Mutating a minibinder against a Streptomyces anti-sigma B factor antagonist

The starting design is a 70-residue minibinder that rests its first and third helices against the target, an anti-sigma B factor antagonist from Streptomyces. All structures and binding outcomes here are computed, not measured.

Target: MPSFDVHVSDLLERTVVTVTGELDFDTCPRVTRVTDAVHIRNRTLCLDLAGVPFLDASGLGLLQGLHRHTDAQGGLLLLSGLQAQPRRVLELTGTRTQFRVTTARLGTTAHLPPHHASP

Starting design: METEEERLQRLFSELFEIQGESERTGDVEKGLSSLRKFAEELLEIADDPDDIEMIRYSGSRFLKFLRKRQ

Co-folded model of the target and the binder:
């Protein structure tokens, strides 16, 4: 298995789940195990995808399921760090508007290098 | 009346639906058959090569998944 990691930072106002690696059939369950343990209840869950260069249909299903789950709990799902391939997947599947996406500046204000988001 | 962008969106959504159904059911043979038909339609697209390559790559990853499950 290529390198894959999921890390949780539980802050006062939000929980940040940081994923590194590809989101596919083999890795998505590892994210689900983590996010199922997160108490959302009217809070923001931030999924930091800055380390995710690729996602497929399993990855999209994970995002959509997490969106439904957070919404049902009265919370908000926020995606950050969308790289080019994941962003294009959301665009091509017509799902981009289902998600709240932030620019990469949030929470990483040092002069984090952009992978310059392509239009 | 479908624009090229709308056609790409439809094709990509179809690929993802095929992949999701195959993952949920474990039906490898249906997944392979559907992927083959999808690839034929994709070859008729003469649009942005980056989009075409991404769709082709996604299909290639799905094919690898199906072969592993055979």
């Amino acid at each position: 298995m290529p390198s894959f990691d999921v890390h949780v930072s539980d802050l006062l106002e939000r929980t940040v789940v940081t994923v590194t690696g590809e989101l596919d059939f083999d890795t998505c369950p590892r994210v689900t195990r983590v996010t199922d343990a997160v108490h959302i209840r009217n809070r923001t869950l931030c999924l930091d995808l800055a380390g995710v260069p690729f996602l497929d249909a399993s990855g999209l299903g994970l995002l959509q399921g997490l969106h439904r789950h957070t919404d049902a709990q009265g919370g908000l799902l926020l995606l950050s760090g969308l790289q080019a391939q994941p962003r294009r997947v959301l665009e091509l599947t017509g799902t981009r508007t289902q998600f709240r996406v932030t620019t990469a500046r949030l929470g990483t204000t040092a002069h984090l290098p952009p992978h310059h988001a392509s239009p | 009346m479908e624009t090229e962008e709308e056609r790409l969106q439809r094709l990509f959504s179809e690929l993802f639906e095929i992949q999701g159904e195959s993952e949920r059911t474990g039906d490898v043979e249906k997944g392979l058959s559907s992927l083959r038909k999808f690839a034929e339609e994709l070859l008729e697209i003469a649009d942005d090569p980056d989009d075409i390559e991404m769709i082709r790559y996604s299909g290639s990853r799905f094919l690898k998944f199906l072969r592993k499950r055979q």

On the binder's helix 1, F12 and F16 cover a largely hydrophobic target patch that includes L60, V89 and L92. From helix 3, Y57 and F65 reach the target's loop residues F54 and F25. Salt bridges join binder E5 and D51 to target R88, and binder R61 to target E22 and D24. All mutations below are in the binder.

Problem: What does E23V do in helix 1?

Solution: E23V is predicted to boost binding. The glutamate hydrogen-bonds to target S58 but sits near the like charge of target D56. Valine gives up the bond and keeps the contact with target F25, which binder F62 now touches too. Relief of repulsion probably outweighs the lost bond. This variant becomes the working design.

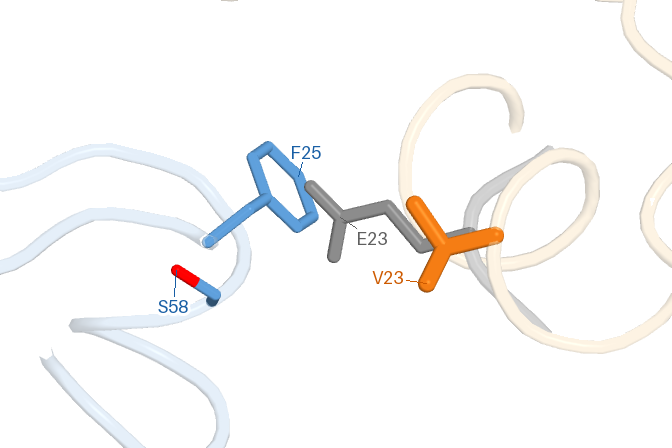
E23V beside target F25 and S58, with the old side chain gray, the new one orange and target residues blue. Dashes in these pictures mark polar contacts in a single prediction; the text goes by what most predictions agree on, which may be fewer bonds.

Problem: How does F12N, also in helix 1, fare?

Solution: F12N is predicted to diminish binding sharply. Phenylalanine lies against target V89, L92 and T93, whereas the variant has no reliable placement. A small polar amide is probably a poor cover for this greasy surface, so F12 stays.

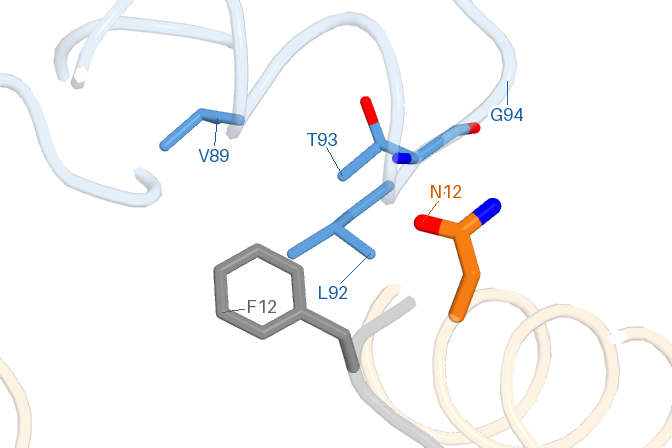
F12N overlaid on the working design's pose, near target V89, L92 and T93.

Problem: What happens with E5K/R56E/K68R?

Solution: The trio is predicted to diminish binding greatly and is dropped. Beforehand, E5 pairs with target R88, K68 pairs with target D26, and R56 has no lasting target contact. Afterward, the binding geometry is uncertain. Lysine at position 5 could repel R88, but no single mutation can be blamed.

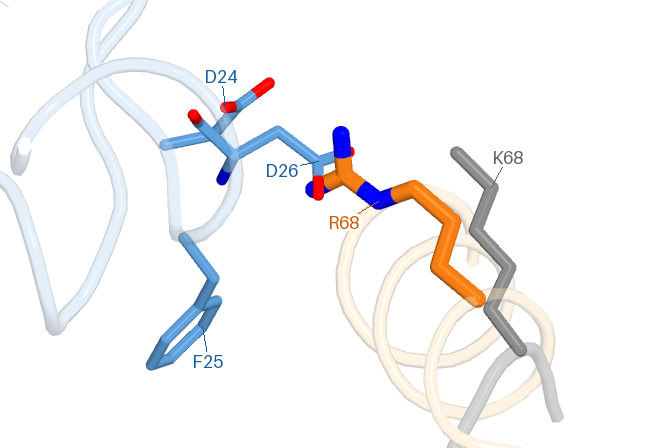
K68R overlaid on the working design's pose, near target D24, F25 and D26.

Problem: What about S58V/R69N in helix 3?

Solution: S58V/R69N is predicted to boost binding, and both mutations join the working design. Binder position 58 touches target F54 before and after, while position 69 stays out of steady contact. Valine plausibly suits the aromatic ring better than serine does, though its effect is not isolated.

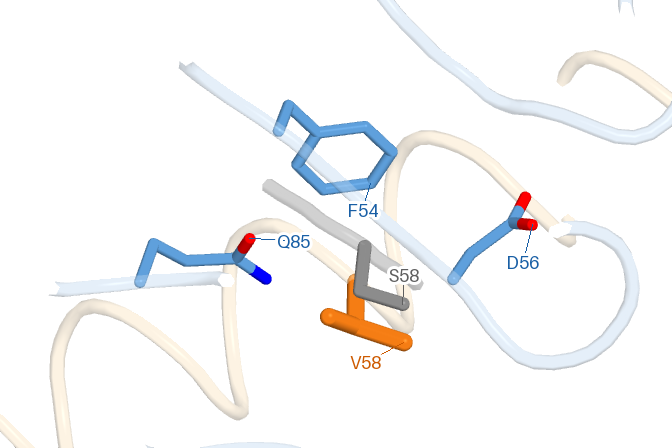
S58V beside target F54, D56 and Q85.

Problem: How does helix 1 respond to F16M?

Solution: The swap is predicted to diminish binding, so F16 remains. Methionine keeps target D56, A57 and L60 but loses V89 and T93, while binder D51 adds packing against target R88. The broad ring seems to span this patch better than a flexible chain.

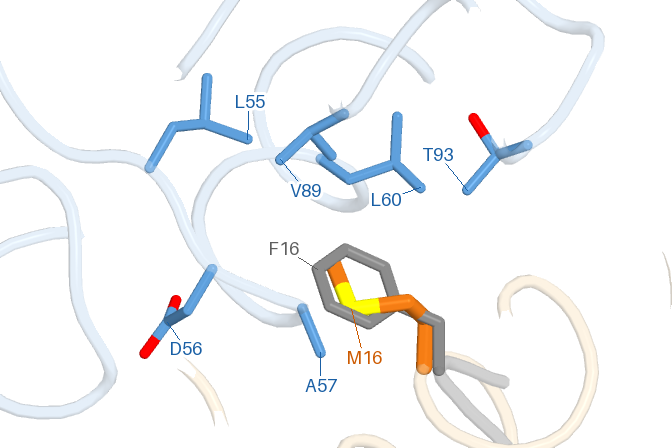
F16M among target D56, A57, L60, V89 and T93.

Problem: What follows from S13Q/V23W in the same helix?

Solution: Together they are predicted to diminish binding severely, and neither is kept. S13 touches target T93 and V23 touches target F25, but the variant cannot be placed with confidence. Both replacements are larger, so crowding is one possible cause.

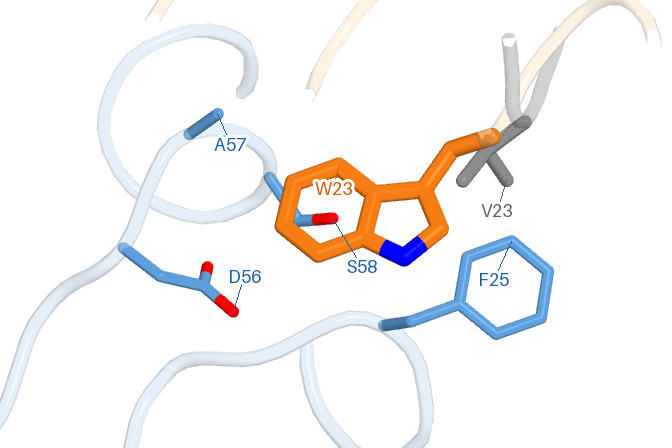
V23W beside target F25, D56, A57 and S58.

Problem: What does L8V/Y57L do across helices 1 and 3?

Solution: This pair is predicted to diminish binding strongly and is set aside. The shorter V8 only grazes target L92. L57 still meets target F54 but lacks tyrosine's hydroxyl for the hydrogen bond to target E22. Binder V58 also leaves F54, and the salt bridges from E5 and R61 to target R88 and D24 disappear. Either mutation could contribute.

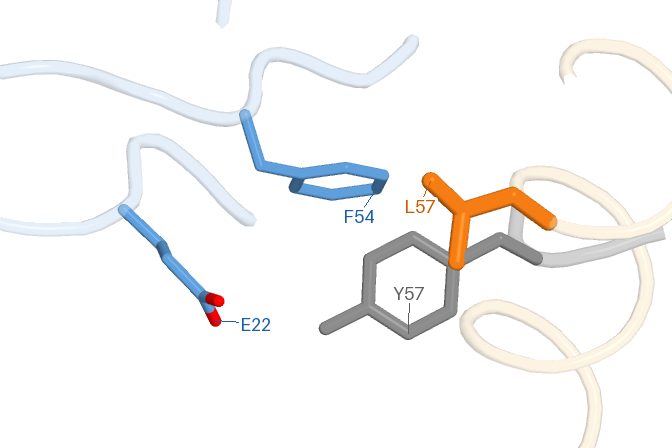
Y57L beside target E22 and F54.

Problem: Where does F12V/F16Y lead?

Solution: F12V/F16Y is predicted to diminish binding steeply, leaving no dependable pose. The original rings together cover target residues including A57, L60, L92 and T93. Valine offers less surface and tyrosine may bury a hydroxyl unfavorably, but the effects cannot be separated. Both phenylalanines stay.

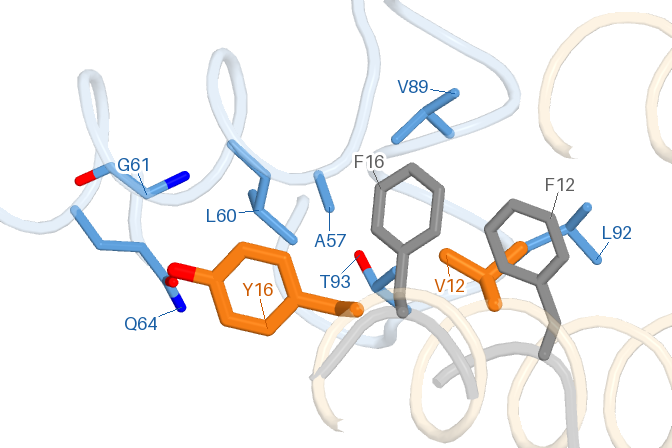
F12V/F16Y overlaid on the working design's pose, near target A57, L60, V89, L92 and T93.

Problem: What is the effect of Q9H in helix 1?

Solution: Histidine here is predicted to diminish binding, and Q9 is retained. Both side chains rest against target L92, so the contacts do not explain the difference.

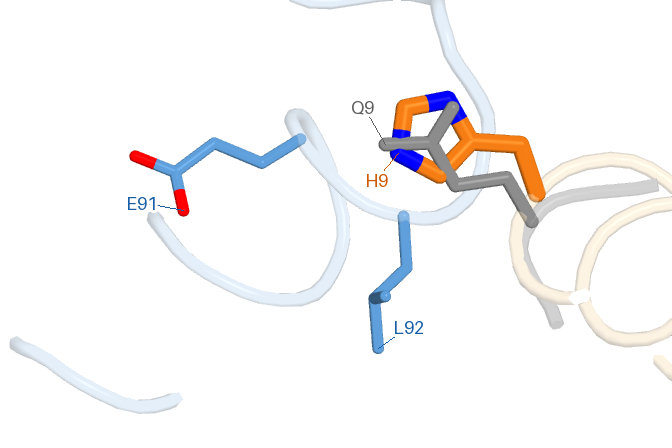
Q9H beside target E91 and L92.

Problem: How does L32I/E40A/R56E, in helices 2 and 3, turn out?

Solution: It is predicted to diminish binding greatly and is discarded. None of the original residues steadily touches the target, so contacts cannot explain why the variant lacks a convincing pose. R56E also appears in the earlier unfavorable trio, which makes it a suspect without proving its role.

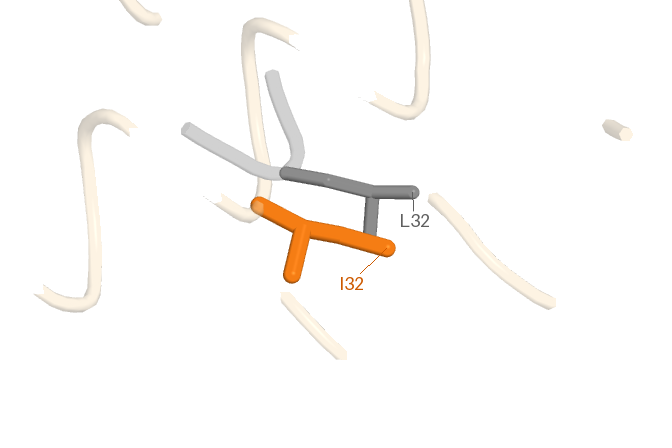
L32I, with no target residue close enough to draw.

Problem: What does D51E change in helix 3?

Solution: D51E alone is predicted to diminish binding sharply. Aspartate forms a salt bridge with target R88, while the glutamate variant has no trustworthy placement. Because the charge is the same, side-chain length or local helix geometry probably matters. D51 stays.

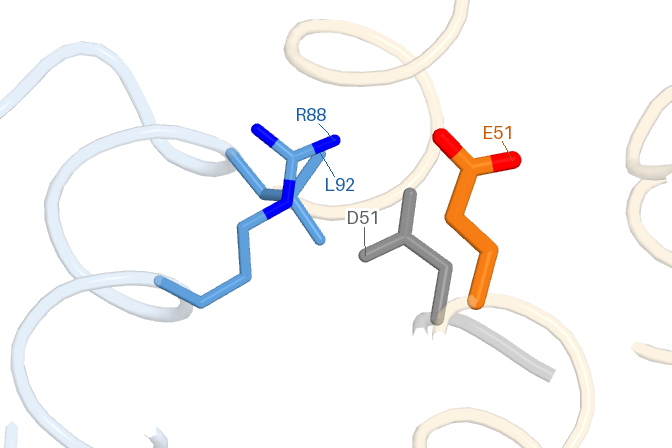
D51E overlaid on the working design's pose, near target R88 and L92.

Problem: How about V58L?

Solution: V58L is predicted to boost binding and enters the working design. Leucine keeps the contact with target F54 and also reaches target D56, apparently filling the space more fully. On helix 1, binder S13 gains hydrogen bonds to the backbone of target L92 and T93.

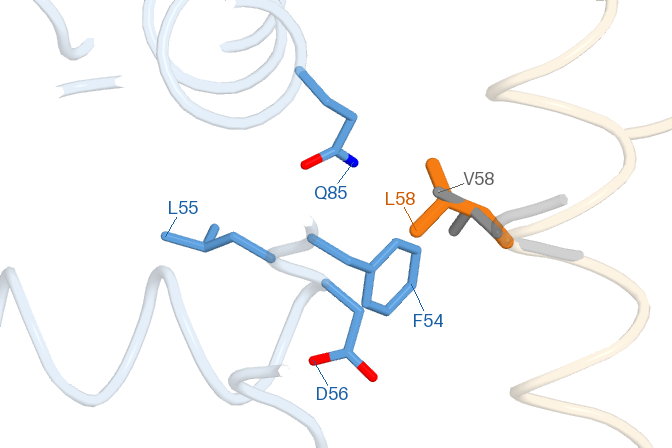
V58L beside target F54, L55, D56 and Q85.

Problem: What comes of E5D/F62W/F65N?

Solution: These mutations are predicted to diminish binding severely and are not kept. The shorter D5 loses the salt bridge to target R88. F62 and F65 both lie against target F25, with F65 also on D26, whereas W62 merely brushes target D56 and N65 skims D24 and D56. Uncovering F25 is a plausible part of the cost.

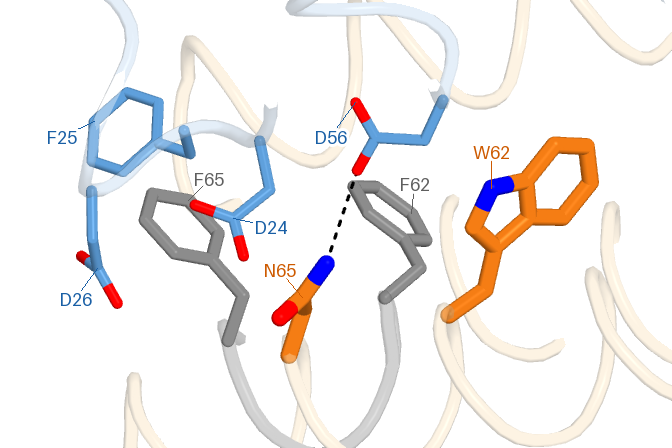
F62W/F65N near target D24, F25, D26 and D56.

Problem: What does L8V/E40S/K64D do, with one mutation in each helix?

Solution: The combination is predicted to boost binding and becomes the working design. V8 nearly lets go of target L92, and positions 40 and 64 have no steady target contact before or after. Binder Q9 shifts from target L92 to T93 and G94, and binder D51 picks up L92. Meanwhile, E5 loses its bridge to target R88 and F12 loses target V89. This mixed exchange does not clearly explain the gain, but it shows that L8V can be tolerated.

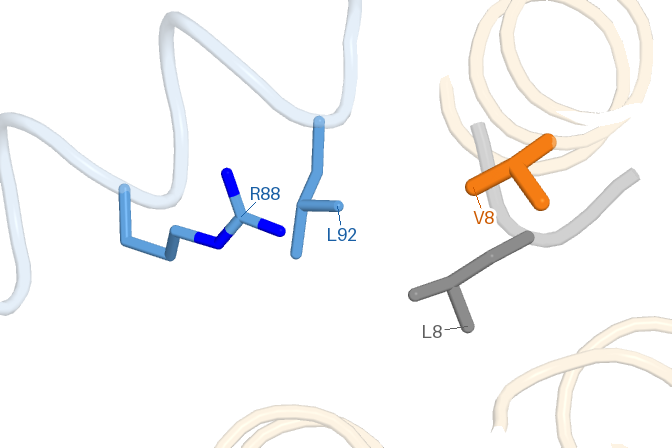
L8V beside target R88 and L92.

Problem: What happens with E29D in helix 2?

Solution: E29D is predicted to leave binding about the same, and E29 is retained. Neither acid steadily touches the target, which fits the outcome.

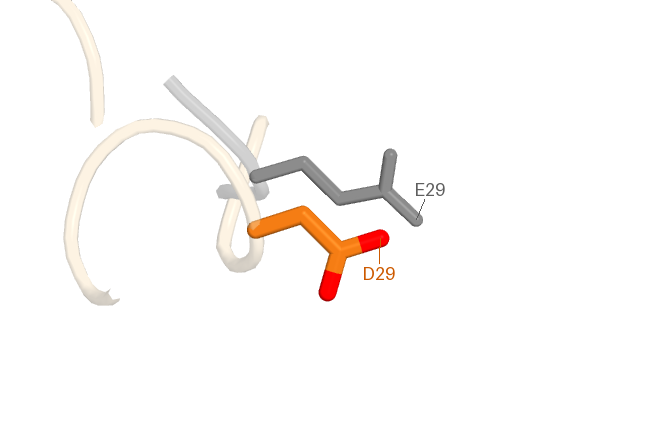
E29D, with no target residue close enough to draw.

Problem: How does R36I/A39V/Y57L fare?

Solution: It is predicted to diminish binding strongly, so the working design stands. Positions 36 and 39 in helix 2 stay off the interface. L57 keeps target F54, but binder R61 loses its salt bridge to target D24. Both variants containing Y57L lose that bridge, suggesting that tyrosine helps position R61, although Y57L is never tested alone.

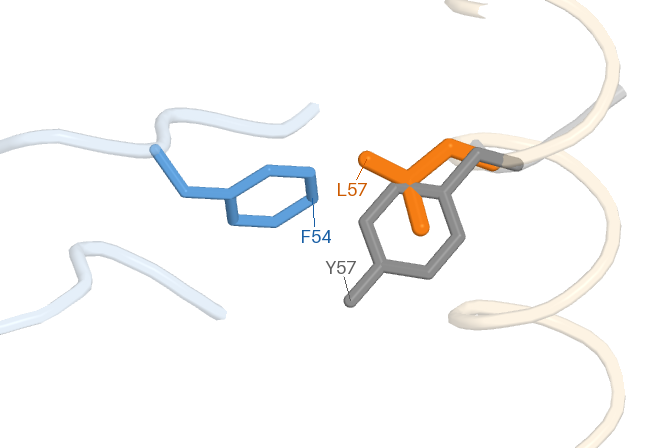
Y57L beside target F54.

The best design overall carries L8V/E23V/E40S/S58L/K64D/R69N. Together these mutations are predicted to boost binding greatly over the start, with a confidently modelled interface.

Final design: METEEERVQRLFSELFEIQGESVRTGDVEKGLSSLRKFASELLEIADDPDDIEMIRYLGSRFLDFLRKNQ

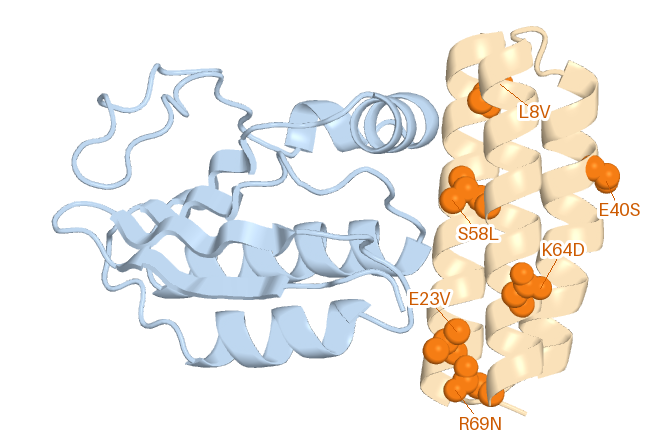
The final complex, with the target pale blue, the binder pale orange and side chains that differ from the start as orange spheres.

Against this target, the predictions favor broad hydrophobic coverage bordered by matched charges. On binder helix 1, that means phenylalanine at 12 for target L92 and T93, phenylalanine at 16 for the patch around target L60 and V89, and a compact, uncharged valine at 23 beside target F25. On helix 3, they favor Y57 and L58 against target F54, and F62 and F65 against target F25, while the untested M54 lies on target Q85, R88 and V89. The salt bridges run from binder D51 to target R88, R61 to target E22 and D24, and K68 to target D26.

The predictions argue against placing an acid near target D56, giving up the rings at binder positions 12 and 16, lengthening D51 or putting histidine at 9. Tryptophan at 23, glutamate at 56, leucine at 57 and replacements at 62 and 65 also look risky, though that evidence comes only from combined mutations.